Researcher: The target is MazF, the toxin of the MazE/MazF system.

Target sequence: MVNDFYESGEVVLIAFPFSATTTRKRRPALILLDTGDEDIIVARITSQPQLSQFDIELKQWQASGLRLQSWVRVHKLATLQKNLVERRLGKLASTDWSKVQRMLKQLWE

Starting minibinder: MSEREERRWAARVLMFAIKQEAEERIGGDPELLAEFIRRARRLAEERKGDELLELKRALERLLRRYIEMYRERQ

In silico complex, binder last:
């Protein structure tokens, strides 16, 4: 079985299927965890400005392979099949990744 | 980050993800959801020495049981 492994902090492009159709939308996502099986846990990345205290603005979004100013929604996780990953875009800059890690830790306390 | 800290981080990611899914799947029964969360936390503590994939599978099995219980109560 060919099974890619994704490192925490990687930015990927996910091909999301819509219900009731075969239409797919491609959205960036942040890899939070790969346990080595067929799934990954991700946080959604959006280019629409967000106001929640749990939405992290990516300061170095371009270096991470994103085309637009973007936010990570760390309070909205999803478990997805790896076969939905269309391609790797990059990795978060260390300062952006550190903010994500800190926010997730706070959410669990 | 040490290997032990990385494992703790990963387990917390798993717990957050499974709790979010439980809220979506059985949140219509708050008492059942609270029971699931309590058991999931206990399971994670009991399996602190296990591989992450084993913990993940155990949490998934537990959630399946609670989804079935939720469905039967409807």
């Amino acid at each position: 079985m060919v099974n890619d492994f994704y490192e925490s902090g990687e930015v990927v492009l996910i091909a999301f299927p819509f219900s009731a159709t075969t239409t797919r939308k491609r959205r960036p996502a942040l890899i939070l965890l790969d346990t080595g099986d067929e799934d990954i846990i991700v946080a959604r990345i959006t280019s629409q400005p967000q106001l929640s205290q749990f939405d992290i603005e990516l300061k170095q979004w371009q270096a991470s392979g994103l085309r637009l100013q973007s936010w990570v929604r760390v309070h909205k996780l999803a478990t997805l099949q790896k076969n939905l990953v269309e391609r790797r875009l990059g990795k978060l800059a260390s300062t952006d990744w550190s903010k994500v890690q800190r926010m997730l830790k706070q959410l669990w306390e | 980050m040490s290997e032990r800290e990385e494992r703790r981080w990963a387990a917390r990611v798993l717990m957050f993800a499974i709790k979010q899914e439980a809220e979506e799947r059985i949140g219509g029964d708050p008492e059942l959801l609270a029971e699931f969360i309590r058991r999931a936390r206990r399971l994670a503590e009991e399996r602190k020495g296990d591989e992450l994939l084993e913990l993940k599978r155990a949490l998934e099995r537990l959630l399946r049981r609670y989804i079935e219980m939720y469905r039967e109560r409807q």

Modeller: All structures and mutation effects here are inferred from computed predictions, not measured.

Researcher: Briefly, what does V13L/L14S/F16V/A17V do to binding?

Modeller: It greatly impairs predicted binding. All four mutations lie in the binder's first helix. F16 rests against the target's H75, L77, L104, L107 and W108, whereas valine reaches only L77 and W108. Serine 14 largely lets go of target L33, leucine 13 trades target W108 for L32, and valine 17 adds target L77. Reduced hydrophobic coverage is a plausible cause, though no single mutation can be blamed.

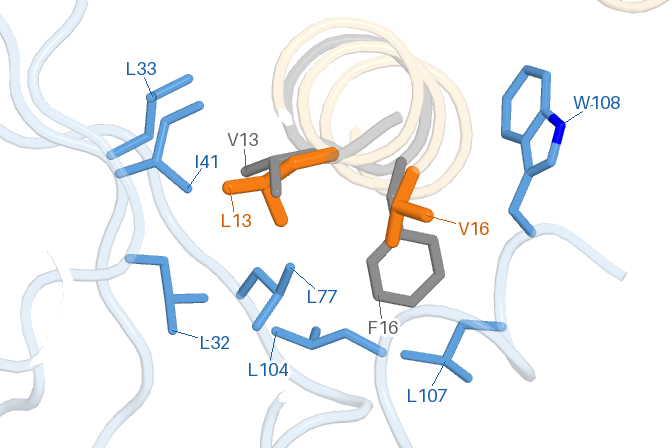
V13L and F16V near target L33, I41, L77 and W108, with old side chains gray, new ones orange and target residues blue. Each close-up shows one of several predicted models, with close polar atoms joined by dashes; the text follows the consensus of the predictions, so the two can differ.

Researcher: If we make V13L/A17S/L53M/R57L, do we lose affinity?

Modeller: Yes, predicted affinity falls sharply. Serine 17 exchanges contact with target I41 for a hydrogen bond to T79. In the binder's third helix, leucine 57 cannot form arginine's salt bridges to target D37 and E38. Leucine 13 shifts from target I41 to L32, and methionine 53 adds target G36. Lost charge pairing and lost packing may both contribute.

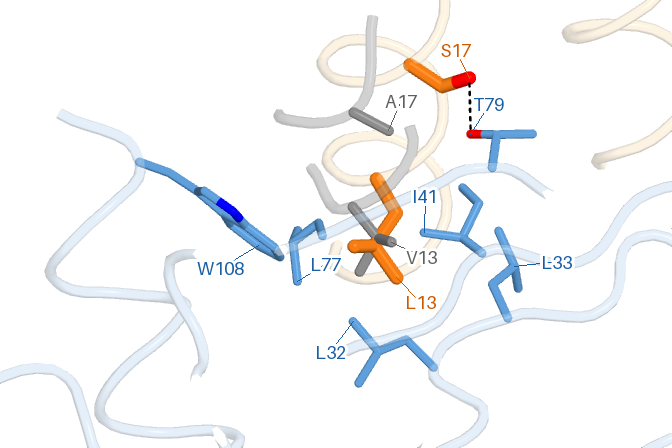
V13L and A17S with target L32, L33, I41 and T79.

Researcher: Should L14W be avoided?

Modeller: Yes, modelled binding drops. Leucine lies against target L33, while tryptophan meets I41 instead, and the salt bridge from binder R57 to target D37 disappears. The bulky ring may fit this hydrophobic patch less well.

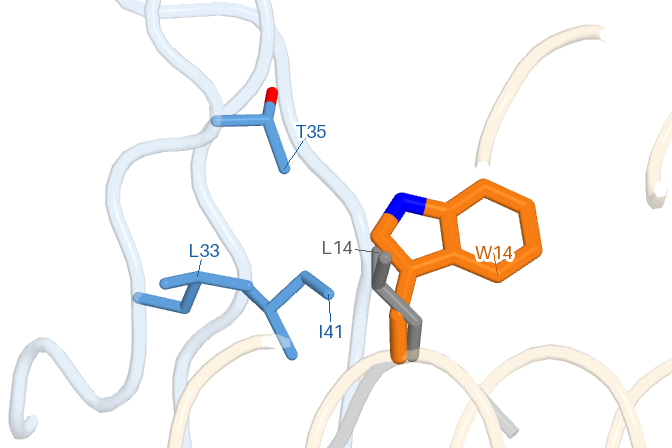
L14W with target L33, T35 and I41.

Researcher: Does L14N sacrifice binding strength?

Modeller: Yes, predicted strength is sacrificed. Asparagine only grazes target L33, T35 and I41, and the binder's V13 and F16 lose target W108 and L104, respectively. Together with tryptophan, this suggests that the position prefers a nonpolar side chain of moderate size.

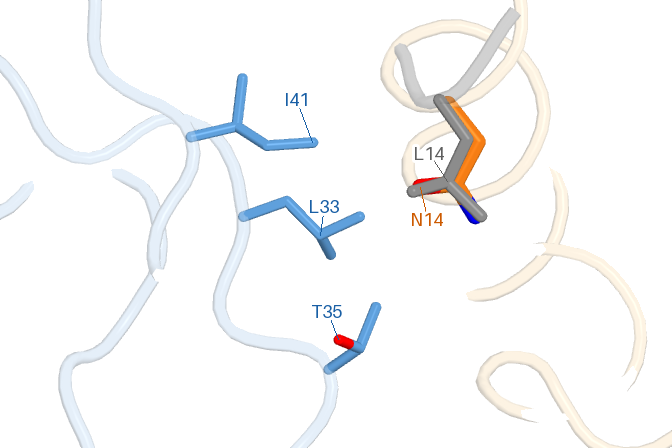
L14N with target L33, T35 and I41.

Researcher: Does K56S improve binding, or is it a liability?

Modeller: It's a predicted liability. The third-helix lysine lies along target T35 and forms salt bridges with D37 and D39. Serine, short and uncharged, keeps no lasting contact, so this acidic patch probably needs a positive charge with reach.

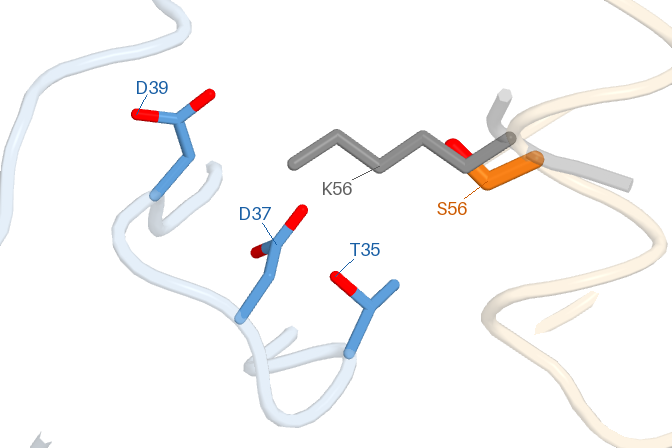
K56S with target T35, D37 and D39.

Researcher: Say whether W9T/L53N hurts or helps binding.

Modeller: It hurts predicted binding. In the first helix, W9 spreads across target W97, Q101 and L104, while threonine just brushes Q101. Asparagine 53 leaves target D37 and hydrogen bonds to T35. Losing the broad ring is a likely cost, but this variant doesn't isolate it.

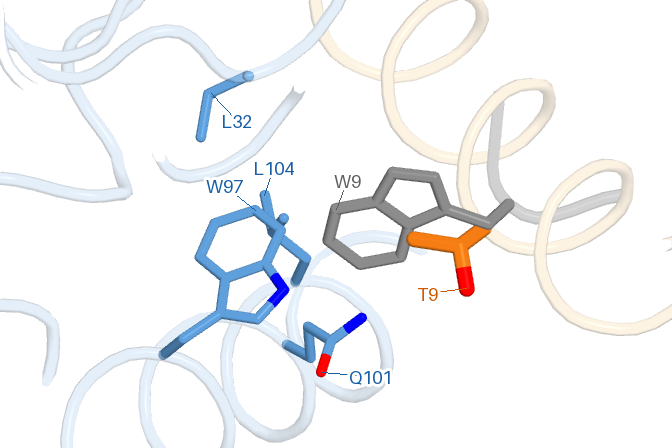
W9T with target L32, W97, Q101 and L104.

Researcher: Briefly, how does L14F/A17M affect binding?

Modeller: It severely impairs computed binding. Phenylalanine 14 keeps target L33 and adds T35 and I41, while methionine 17 extends beyond target I41 to L77 and A78. However, binder V13 loses target W108, and binder R57 loses its salt bridge to target D37. The extra bulk may disturb how the helices sit, even as it touches more of the target.

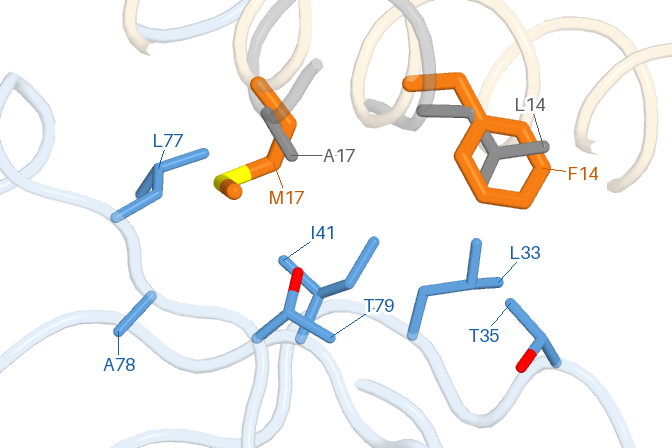
L14F and A17M with target L33, T35, I41, L77 and A78.

Researcher: If we make V13L alone, do we lose affinity?

Modeller: No, predicted affinity is about the same. Leucine keeps target L33 and W108 and exchanges I41 for L32, so its surroundings stay hydrophobic. By itself, then, it doesn't explain the drops in the earlier variants containing it. It isn't carried forward.

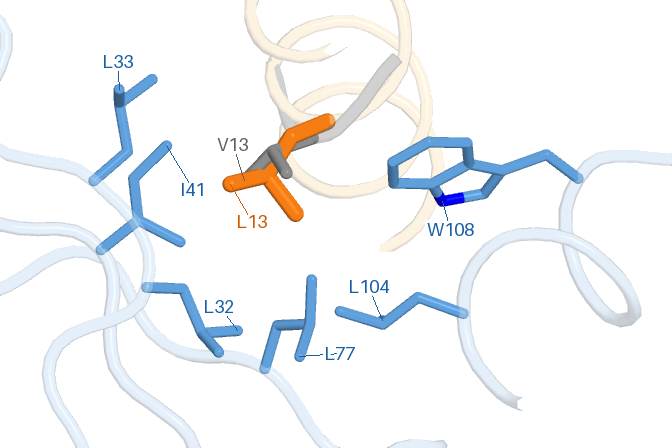
V13L with target L32, L33, I41 and W108.

Researcher: Should Q20D be avoided?

Modeller: Not necessarily; it's neutral in the predictions. This first-helix glutamine hydrogen bonds to the backbone of target L77, while the shorter aspartate only skims H75 and L77. That bond may be dispensable, or offset by a new one from binder W9 to the backbone of target L32. The starting design remains the current lead.

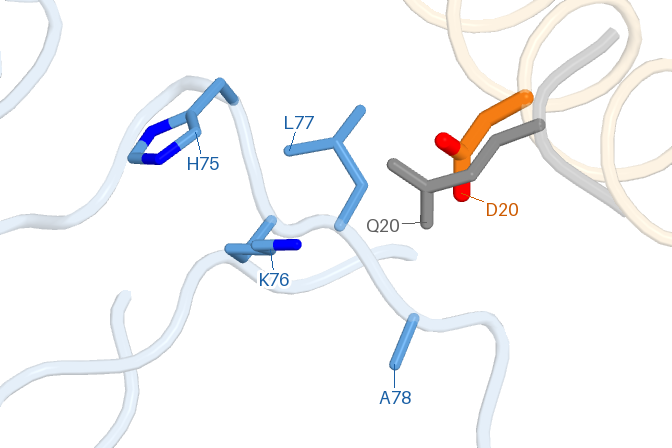
Q20D with target H75, K76, L77 and A78.

Researcher: Does W9R/A10L/V13L/F16Y sacrifice binding strength?

Modeller: Yes, a great deal of predicted strength is lost. The original residues form a nonpolar face against target residues including L33, I41, W97 and L104. The variant can't be placed reliably on the target, so there are no new contacts to interpret. Adding charge, bulk and a hydroxyl together may be more than that face tolerates.

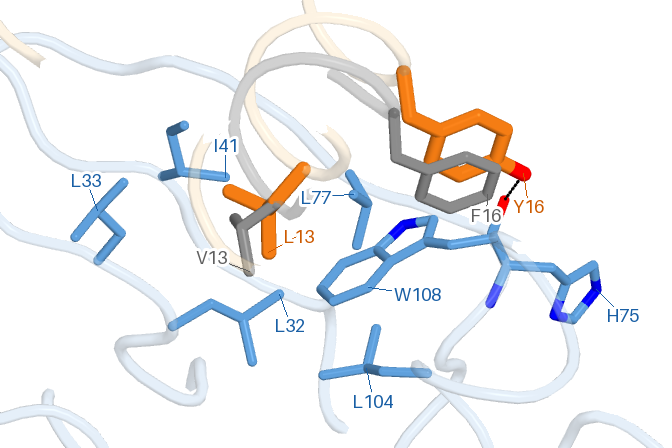
F16Y and V13L with target L33, I41, L77, L104 and W108.

Researcher: Does L52P/L53R improve binding, or is it a liability?

Modeller: It greatly improves predicted binding, and this variant becomes the current lead. In the third helix, proline 52 only brushes target T35, as leucine does, and position 53 stays against target D37. Elsewhere, binder W9 gains a hydrogen bond to the backbone of target L32, while binder R57 loses its salt bridge to target D37. These contacts don't explain so large a gain. Arginine may suit the acidic loop, or proline may reshape the local backbone.

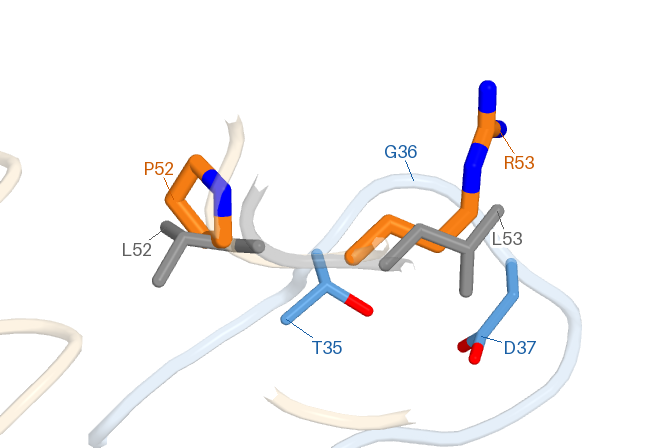
L52P and L53R with target T35, G36 and D37.

Researcher: Say whether V13I/A17Y/R53S/K56H hurts or helps the current lead.

Modeller: It hurts modelled binding. Histidine 56 loses lysine's salt bridges to target D37 and D39, and serine 53 removes another positive charge nearby. Isoleucine 13 keeps valine's partners, while tyrosine 17 reaches past target I41 to L77 and A78 and hydrogen bonds to T79. Weaker charge pairing or crowding at position 17 could be responsible.

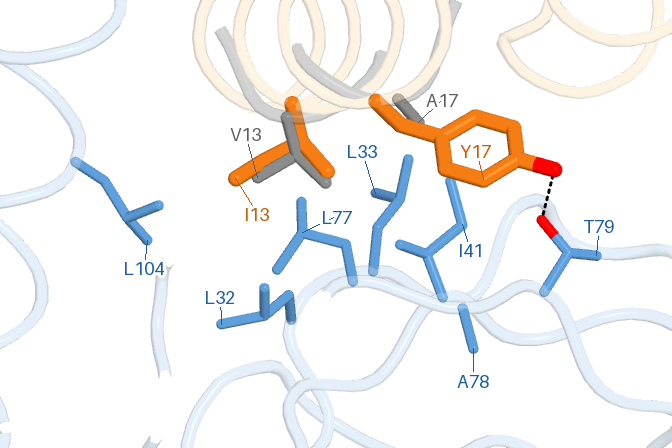
V13I and A17Y with target L32, L33, I41, L77, A78 and T79.

Researcher: Briefly, what does R12E/R41L do to binding?

Modeller: It has essentially no predicted effect, so the current lead stays. Binder R12 lies against target L104, K105 and W108, and glutamate keeps only faint contact with the last two. Relief of repulsion from target K105 may balance the lost packing. In the second helix, leucine 41 meets target W108 just as arginine does.

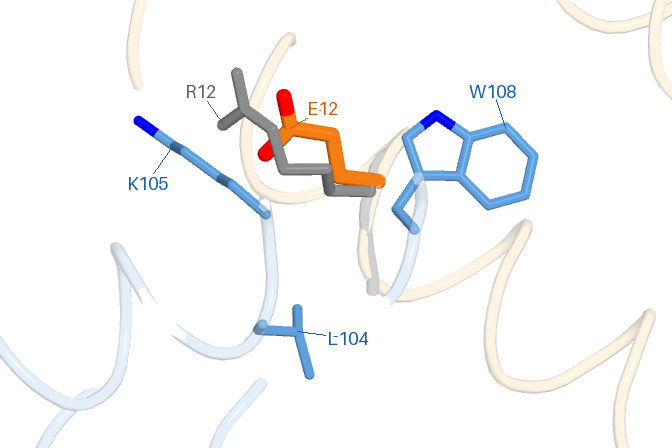
R12E with target L104, K105 and W108.

Researcher: If we make R12Q/L14F/Q20R/R53K, do we lose affinity?

Modeller: Yes, expected affinity falls steeply. Glutamine 12 loses target W108, arginine 20 lacks the hydrogen bond to target L77, and lysine 53 leaves target D37. Phenylalanine 14 spreads onto target T35 and I41, while binder A17 loses its hold on I41. That fits the idea of crowding at position 14, although the other losses could matter too.

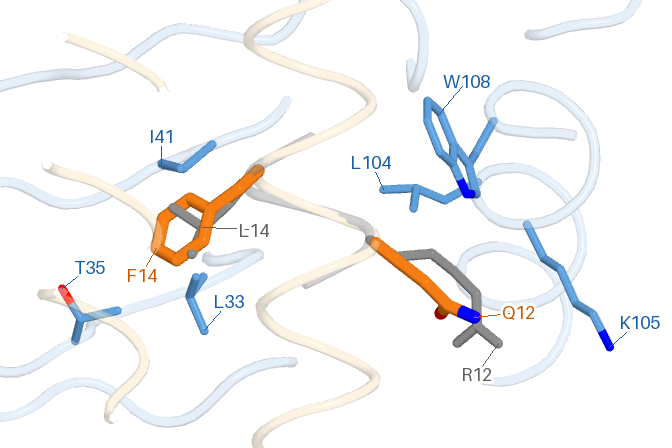
R12Q and L14F with target L33, T35, I41, L104, K105 and W108.

Researcher: Should M15Y be avoided?

Modeller: No, it boosts predicted binding and joins the current lead. Both side chains meet target W108 from the first helix, but with tyrosine, the binder's A44 and E45 also close against it. An aromatic ring may help enclose that tryptophan, apparently outweighing binder F16's lost contacts with target H75 and L77.

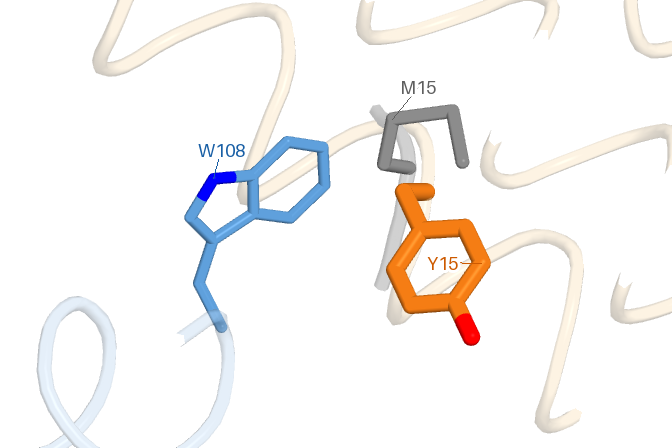
M15Y with target W108.

Researcher: Does R41L/P52L sacrifice binding strength?

Modeller: Yes, predicted strength falls a long way. In the current lead, R41 rests on target W108 and hydrogen bonds to its backbone, whereas leucine loses lasting contact. Leucine 52 touches target L33 and T35 more than proline does, but removes proline's backbone constraint. Either mutation could matter: the neutral R12E/R41L result comes from a design without that hydrogen bond, so it doesn't clear R41L here.

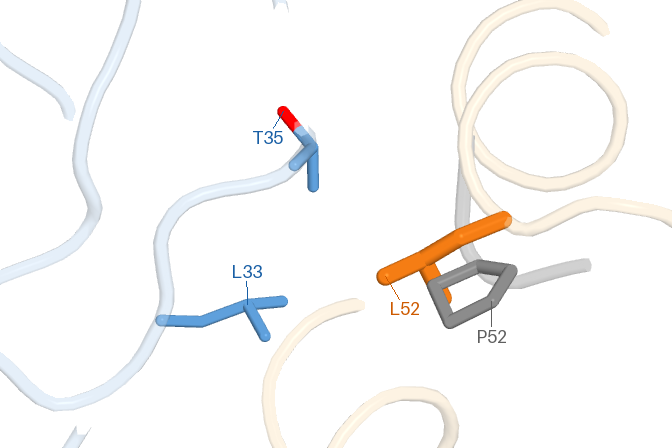
P52L with target L33 and T35.

Researcher: Does F16L/Q20S/R53L/M69R improve binding, or is it a liability?

Modeller: It improves predicted binding, and all four mutations are kept. Leucine 16 holds target L104 and L107 and trades W108 for L77. Serine 20 preserves the hydrogen bond to the backbone of target L77 and adds K76, which binder E24 now touches too. Leucine 53 stays against target D37, and position 69 has no stable target contact either way. Smaller side chains at 16 and 20 may let the first helix settle better, but none of the four is isolated.

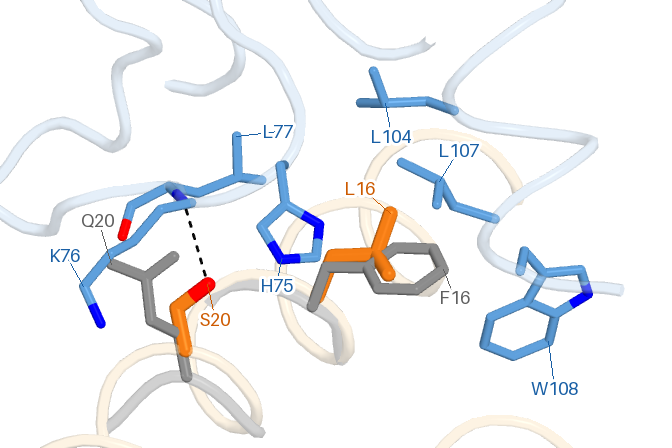
F16L and Q20S with target K76, L77, L104, L107 and W108.

Researcher: Which design is best overall?

Modeller: The current lead, M15Y/F16L/Q20S/L52P/M69R relative to the start, with position 53 back to leucine. Its predicted binding is far better than the starting design's, and its interface is modelled with confidence.

Final sequence: MSEREERRWAARVLYLAIKSEAEERIGGDPELLAEFIRRARRLAEERKGDEPLELKRALERLLRRYIERYRERQ

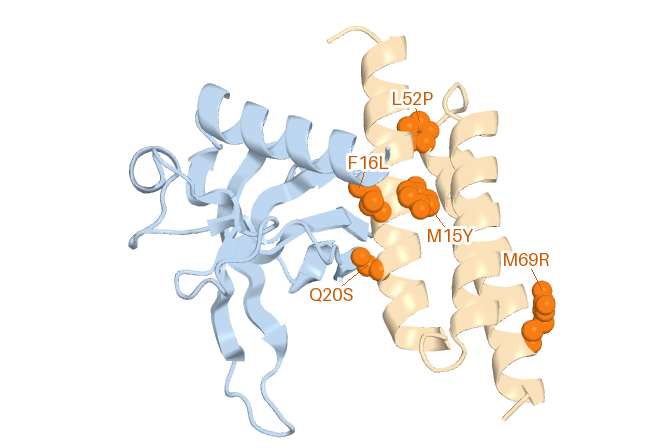
The final complex, with the target pale blue, the binder pale orange and side chains that differ from the start as orange spheres.

Researcher: What does this target want from a binder?

Modeller: The predictions favor a nonpolar first-helix face over the target's L32, L33, I41, L77 and L104. On the binder, that means a broad ring at 9, valine or leucine at 13, leucine at 14, leucine or phenylalanine at 16, and a small alanine at 17. Tyrosine 15, flanking target W108 alongside binder R41 and A44, is the only gain traced to a single mutation. Position 20 can bond to the target backbone through glutamine or serine, though it tolerates aspartate.

In the third helix, they favor lysine 56 facing target D37 and D39. Proline 52 also looks useful, since it arrives with a large gain and leaves with a large loss, although never alone. Arginine 53 isn't essential.

They disfavor a bulky or polar residue at 14 and removal of the charge at 56. Replacing binder W9, A17 or R57 also looks risky, but that evidence comes only from combined mutations.